The starting design is a 113-residue nanobody (VHH) directed at a DUF6968 domain-containing protein from Sorangium cellulosum.

Target sequence: MDMHMSPRVLIRTLQMALGGSDVVCDIVVRIALPERDPVTGGDFRVLVEIGGFDEPYSRHVHGVDELQAFLAGCWLVPQILNALAPPGARLTWLGEDDLGFGASPAAAIPA

Starting design: DVQLQASGGGSVQAGGSLRLSCVASQNIDSFLILGWYRQVPGSQRERVALILDNIKRYAGSVEGRFTISRDNAKNSIYLQMNNLKPEDSAVYYCRAQGFGDYWGQGTQVTVSS

The two are predicted to dock like this:
């Protein structure tokens, strides 16, 4: 329990290697614990934050319940990382190309 | 399912401009990533431009010459291509990604020197 009202977040740190260089940068993925959507009151959302690129990125990912919102957040992370990464960049986790966010669902999840 | 209809391709001389359009059958607000790719026969499709929320990204070879944009009211994605070069000749495909992954049928761009 965090008595300072700080959001509870789950964190994964990835490594990014830029092509033609031995420079390695950290990319930090933060996924907040699900909360009820304050706008609709009926759905849930997670905040996904990604740091380490030129600008910080964040977005809410929605689901009909806490688990769906969380799983959807995890599923979208590799797509977001691919869009943000510079051309030729290689992202790894624990030295491997599999970043560990799991396989995507077969069906689309509504926004 | 979502259908994407690409158009606006054609033949143009080097230095010219074209504007590609891609109309979605459903609301594009629901997609995470909107993009344009291109393919020369015998090669893999390469990413040309994308929009992630308010962030736009471009291939290095087109930066400064191409502009991706969206019009949510028209369910449309655009690629403004200026100062075209012969190496820009390709079939251009729009793409919408989210919880699904959808491609347009392609539109041919031919740039003559």
């Amino acid at each position: 329990m965090d008595m300072h009202m700080s959001p509870r977040v789950l964190i994964r740190t990835l490594q990014m290697a830029l092509g033609g260089s031995d420079v390695v940068c950290d990319i930090v993925v933060r996924i907040a614990l699900p909360e009820r959507d304050p706008v609709t009151g009926g759905d849930f959302r997670v905040l996904v934050e990604i740091g380490g690129f030129d600008e910080p990125y964040s977005r809410h990912v929605h689901g009909v319940d806490e688990l769906q919102a969380f799983l959807a957040g995890c599923w979208l992370v590799p797509q977001i990382l691919n869009a943000l990464a510079p051309p030729g960049a290689r992202l790894t986790w624990l030295g491997e190309d599999d970043l560990g966010f799991g396989a995507s669902p077969a069906a689309a999840i509504p926004a | 399912d979502v259908q994407l209809q690409a158009s606006g391709g054609g033949s143009v001389q080097a230095g010219g401009s074209l504007r590609l359009s891609c109309v979605a059958s459903q609301n594009i607000d629901s997609f995470l990533i909107l993009g344009w790719y291109r393919q020369v026969p015998g090669s893999q499709r390469e990413r040309v431009a994308l929009i992630l929320d308010n962030i736009k990204r471009y291939a290095g070879s087109v930066e400064g010459r191409f502009t991706i944009s969206r019009d949510n009211a028209k369910n449309s994605i655009y690629l403004q291509m200026n100062n075209l070069k012969p190496e820009d000749s390709a079939v251009y495909y729009c793409r919408a990604q989210g919880f699904g992954d959808y491609w347009g049928q392609g539109t041919q761009v031919t740039v003559s020197s």

Numbering is sequential along each chain, with no antibody scheme. The structures and binding outcomes here all come from computation, and none has been measured.

The nanobody sits across a target helix and a neighboring strand. In CDR1, L32 and I33 cover target R59, L76, Q79, I80 and A83. In CDR2, L50, L52 and I55 lie against target Y57, I80, A83 and L84, while D53 pairs with target R59. In CDR3, the G98 backbone hydrogen-bonds to target Q79, and F99 rests on target A72, W75, L76 and I109. Framework R47 hydrogen-bonds to the backbone of target N82.

Each trial is compared with the parent sequence, the best design up to that point. Substitutions are always in the binder, and the parent carries over unless a new one is named.

## Trial 1

Q97->M and G100->L make CDR3 more hydrophobic. Q97 only grazes target Q79, and G100 has no steady contact. The calculation strongly disfavors the pair and finds no reliable pose. Such sparse contacts do not explain the loss.

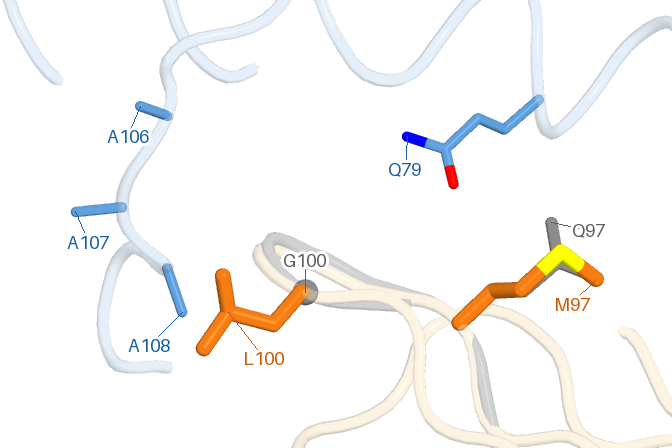
Q97->M and G100->L with target Q79 and A106 to A108, showing old side chains in gray, new ones in orange and target residues in blue. Only one of the repeated predictions is pictured each time, with dashes for its possible hydrogen bonds; the text counts only contacts that most of the models share.

## Trial 2

L52->V shortens a CDR2 side chain lying on target Y57, I80, A83 and L84. D53->E lengthens the acid that hydrogen-bonds to target Y57 and forms a salt bridge with R59. The variant ranks far lower, and its placement is uncertain. Both substitutions preserve chemical character, so reach may matter at one or both sites.

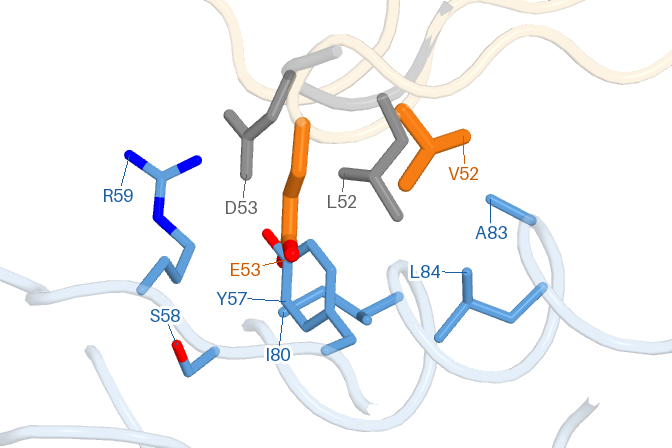
L52->V and D53->E with target Y57, R59, I80, A83 and L84.

## Trial 3

L52->F puts a ring where leucine meets target Y57 and the helix, and G100->S alters a CDR3 residue with no regular partner. This is a much poorer predicted binder, with no dependable pose. The ring may be too bulky for the space between strand and helix, though the serine could contribute.

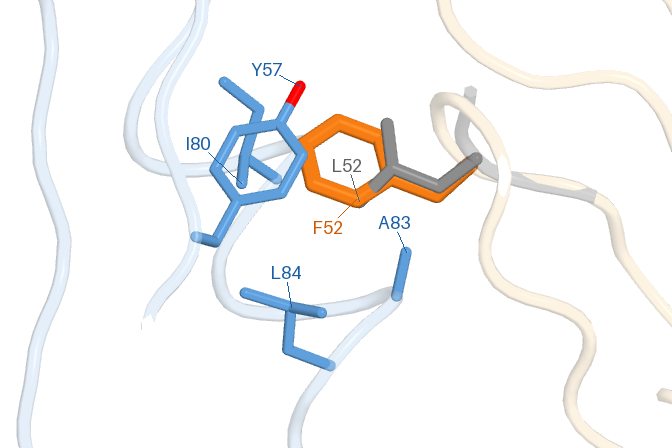
L52->F with target Y57, I80, A83 and L84.

## Trial 4

L50->I reshapes the CDR2 side chain on target A83. F99->L removes the CDR3 ring that covers target A72, W75, L76 and I109. The pair is predicted to improve binding greatly and becomes the parent sequence.

I50 stays on A83, L99 keeps A72, W75 and L76 but loses I109, and binder L32 gains target Q79. The smaller leucine may let the nanobody settle closer to the helix, but the two substitutions' effects cannot be separated.

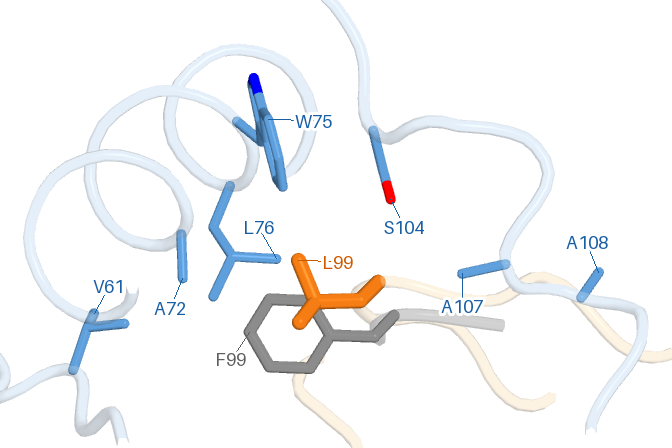
F99->L with target A72, W75, L76 and S104.

## Trial 5

D53->Q neutralizes the partner of target Y57 and R59, while Y102->M changes a CDR3 residue without a steady contact. The variant is expected to be a far weaker binder and cannot be placed with confidence. Glutamine cannot form the salt bridge and, like glutamate in trial 2, is longer than aspartate, which may account for the drop.

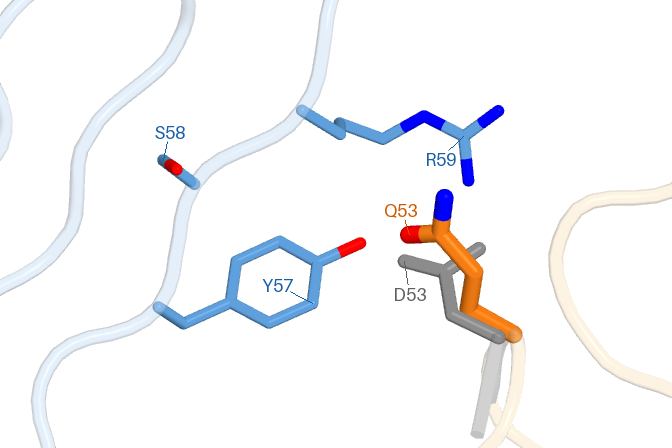
D53->Q with target Y57, S58 and R59.

## Trial 6

L99->P replaces the leucine on target A72, W75 and L76, and Y102->H changes a ring that has no lasting target contact. Predicted binding is severely impaired, and no convincing pose emerges. Proline has less reach and restricts the backbone, so it may pull CDR3 off this hydrophobic patch.

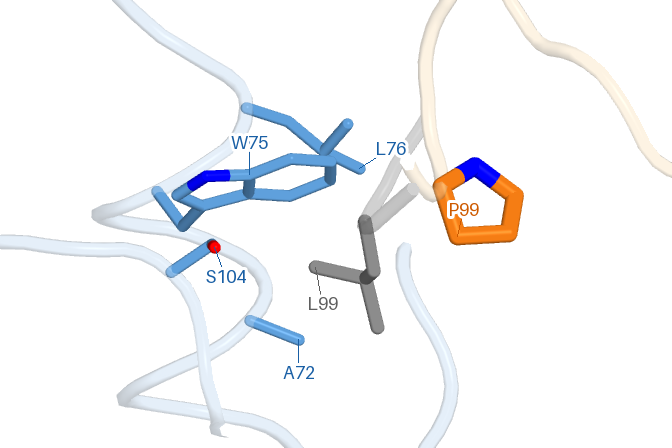
L99->P with target A72, W75, L76 and S104.

## Trial 7

R57->K changes a CDR2 residue that just brushes target A83 and L84. G98->V adds a side chain where the backbone hydrogen-bonds to target Q79. The design ranks much lower and has no trustworthy pose. Lysine keeps the charge at a marginal contact, so valine, which could crowd the helix or distort the loop, is the likelier cause.

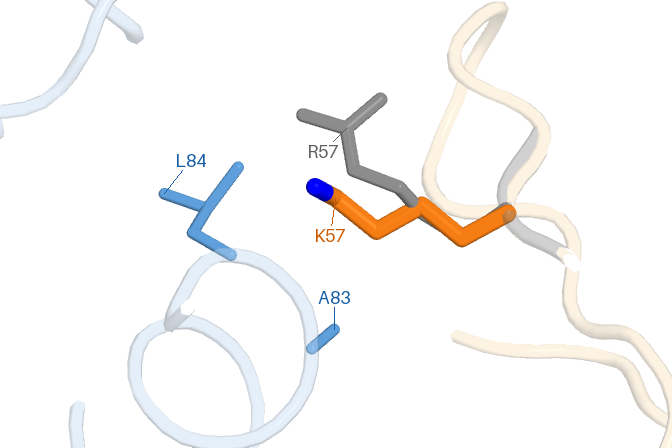
R57->K with target A83 and L84.

## Trial 8

G100->Q and Y102->F change CDR3 positions that both lack steady target contacts. The calculation favors the pair, which is carried into the parent sequence.

Q100 now rests on target A106, while F102 still has no regular partner. Binder Q97 gains a hydrogen bond to target Q79, and binder R47 gains another to target N82. Glutamine may extend the edge of the interface, though F102 could also help by influencing the loop's shape.

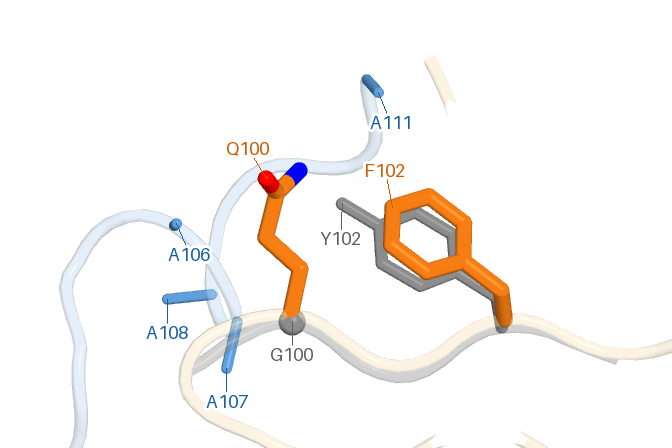
G100->Q and Y102->F with target A106, A107, A108 and A111.

## Trial 9

R57->P alters the binder's light touch on target A83 and L84, and Q97->G removes the side chain now hydrogen-bonded to target Q79. The result is a far poorer predicted binder with an unresolved pose. Losing the amide could loosen CDR3, and proline could disturb the backbone of CDR2.

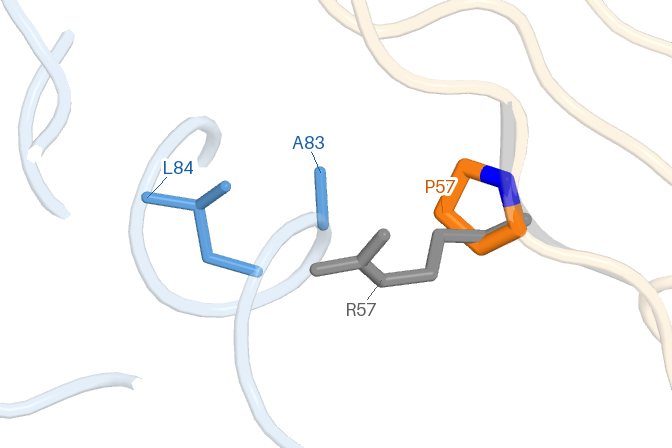
R57->P with target A83 and L84.

## Trial 10

I33->Q makes the CDR1 side chain on target Q79 polar, and G98->A adds a methyl group beside the backbone bond to that same residue. The pair is heavily disfavored by the calculation, with no reliable placement. Position 98 may lack room even for alanine, or position 33 may need its nonpolar surface.

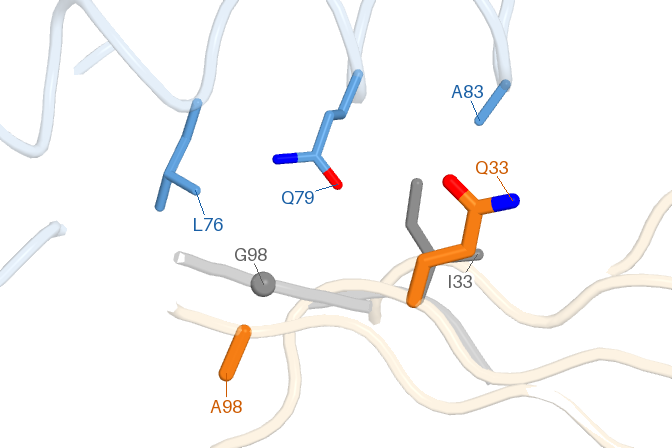
I33->Q and G98->A with target L76, Q79 and A83.

## Trial 11

L52->G strips away the side chain that, in this parent, contacts target Y57, A83 and L84. G98->N replaces the glycine bonded to target Q79. The variant ranks far below the parent and yields no credible pose. A gap at 52 and crowding at 98 are both plausible causes.

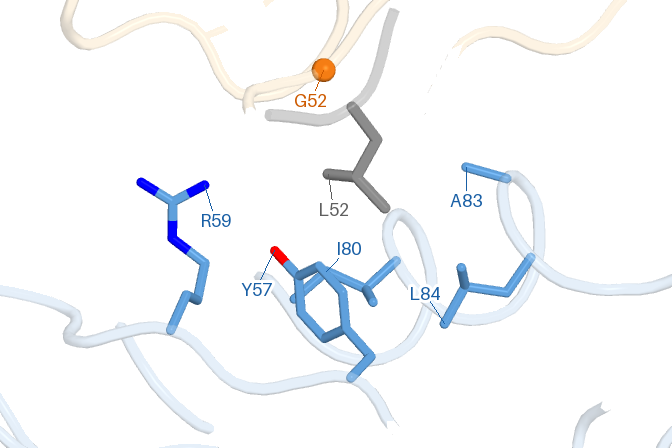
L52->G with target Y57, I80, A83 and L84.

## Trial 12

I50->N and L52->R replace the two CDR2 side chains on target A83, the second of which also reaches Y57 and L84. Binding is expected to be much weaker, and the pose is undetermined. An amide and a charge probably suit this nonpolar surface poorly, and target R59 nearby could repel the arginine.

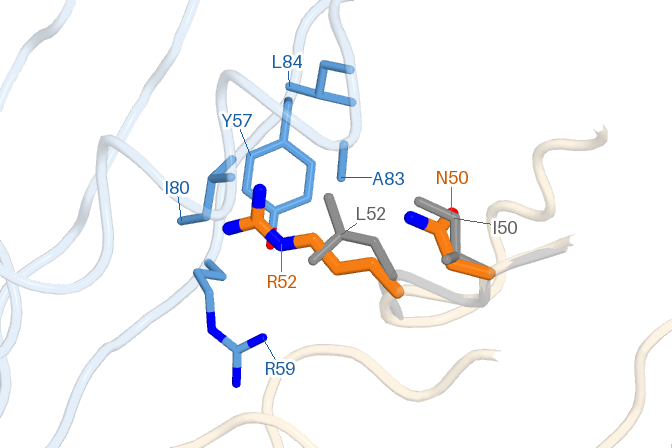
I50->N and L52->R with target Y57, R59, I80, A83 and L84.

## Trial 13

L32->D puts an acid in place of the CDR1 leucine spanning target R59, L76, Q79 and I80. I55->L reshapes a CDR2 contact with target Y57. The pair is predicted to impair binding sharply, leaving no well-defined pose. Any attraction to R59 may be outweighed by the cost of burying a charge against L76 and I80.

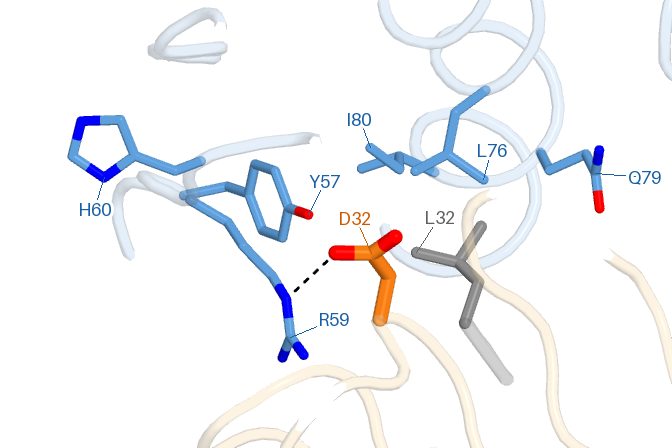
L32->D with target R59, L76, Q79 and I80.

## Trial 14

L32->I moves the branch point of that same CDR1 side chain, and I50->F enlarges the residue on target A83. The variant ranks lower. I32 keeps target R59, L76 and I80 but loses Q79. F50 stays on A83, while binder L52 shifts from A83 to I80. Keeping both sites hydrophobic seems to preserve the interface, with a less exact fit.

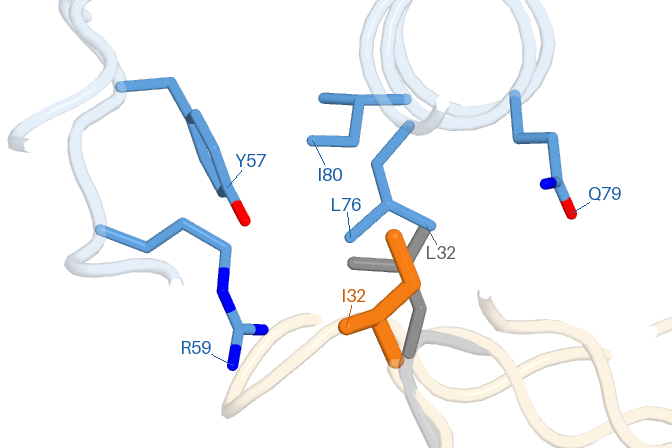
L32->I with target R59, L76, Q79 and I80.

## Trial 15

I50->L and L99->F restore two starting residues. I50 lies on target A83, and L99 covers target A72, W75 and L76, with its backbone hydrogen-bonded to S104 in this parent. The variant is a poorer predicted binder.

L50 keeps A83. F99 keeps the helix contacts and adds target P105, but the S104 bond is lost, as is the contact of binder Q100 with target A106. The ring may displace CDR3. This agrees with trial 4, though the two positions again change together.

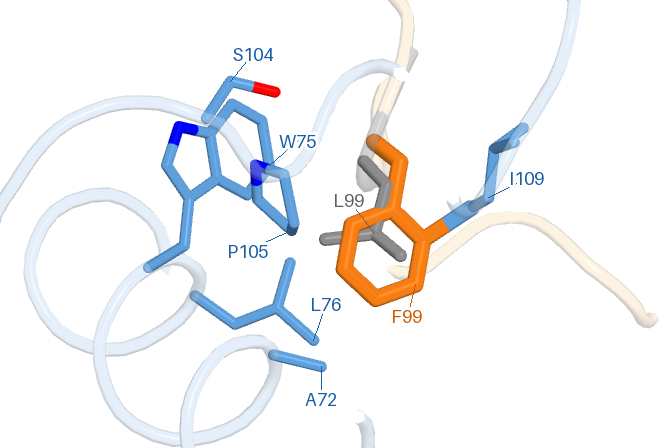
L99->F with target A72, W75, L76, S104 and P105.

## Trial 16

L52->I swaps the leucine on target Y57, A83 and L84 for its isomer, and G98->I adds bulk at the backbone contact with target Q79. The calculation strongly disfavors the design and settles on no pose. As with earlier replacements, a side chain at 98 may not fit, and position 52 may need leucine's particular shape.

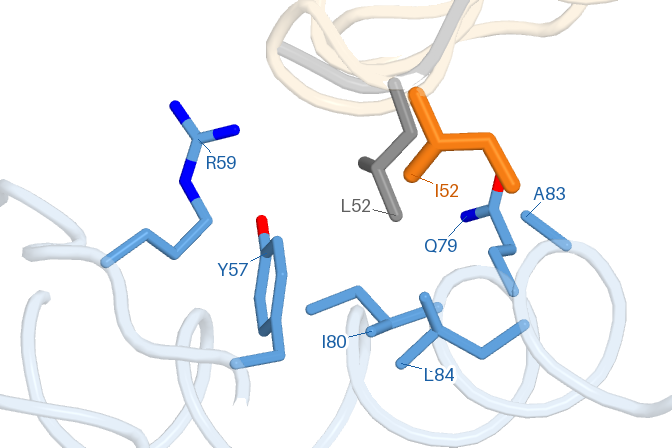
L52->I with target Y57, I80, A83 and L84.

## Trial 17

L52->E brings a charge to the contact with target Y57, A83 and L84, and Q97->T shortens the side chain bonded to target Q79. The variant is expected to be a far weaker binder. It adopts a different pose, in which E52 hydrogen-bonds to target Q68 and T97 only skims H62. The original nonpolar site probably accommodates glutamate poorly, and threonine may not reach Q79.

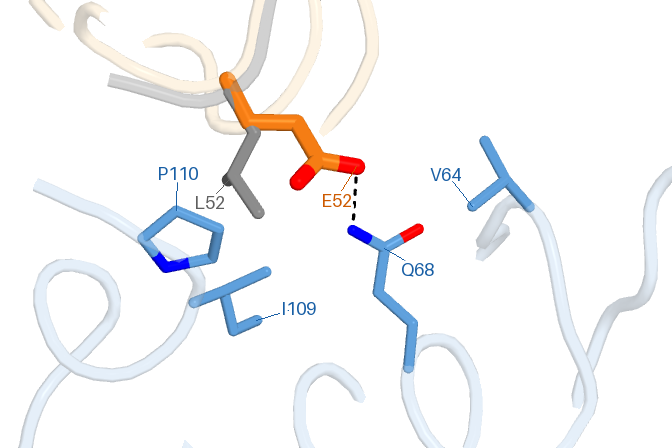
L52->E with target V64, Q68, I109 and P110, with the parent binder superimposed on the variant.

## Final design

The best design comes from trial 8 and carries L50->I, F99->L, G100->Q and Y102->F. It ranks far higher than the starting design, and its interface is predicted with confidence.

Final sequence: DVQLQASGGGSVQAGGSLRLSCVASQNIDSFLILGWYRQVPGSQRERVAIILDNIKRYAGSVEGRFTISRDNAKNSIYLQMNNLKPEDSAVYYCRAQGLQDFWGQGTQVTVSS

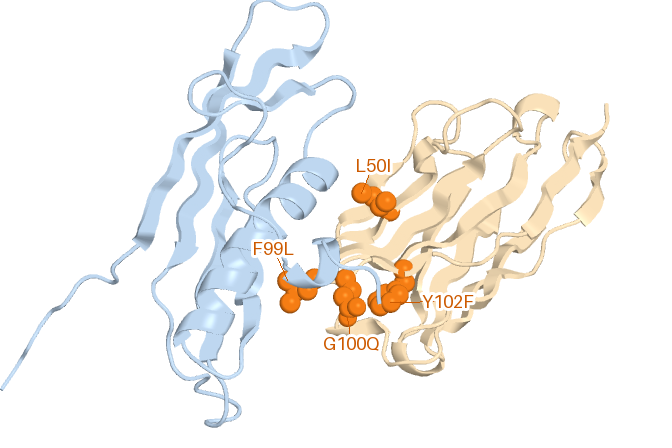
The whole final complex, with the target in pale blue, the binder in pale orange and side chains that differ from the start as orange spheres.

Every trial changes two positions, so preferences at single positions are inferences. The predictions favor medium-sized aliphatic side chains along the target helix: binder L32 on L76 and I80, I33 on Q79, I50 on A83, and L99 on A72, W75 and L76. Binder L52 links the helix to target Y57, with I55 alongside, and all six variants that replace L52 rank far lower.

Around that core, the predictions favor a short acid at binder 53 for target Y57 and R59, glutamine at 97 and glycine at 98 for target Q79, and glutamine at 100 against target A106. Binder R47 supplies hydrogen bonds to target N82, though it is never varied. The calculations argue against polar or charged residues at binder 32, 33, 50 and 52, rings at 50, 52 and 99, proline at 99, and any side chain at 98.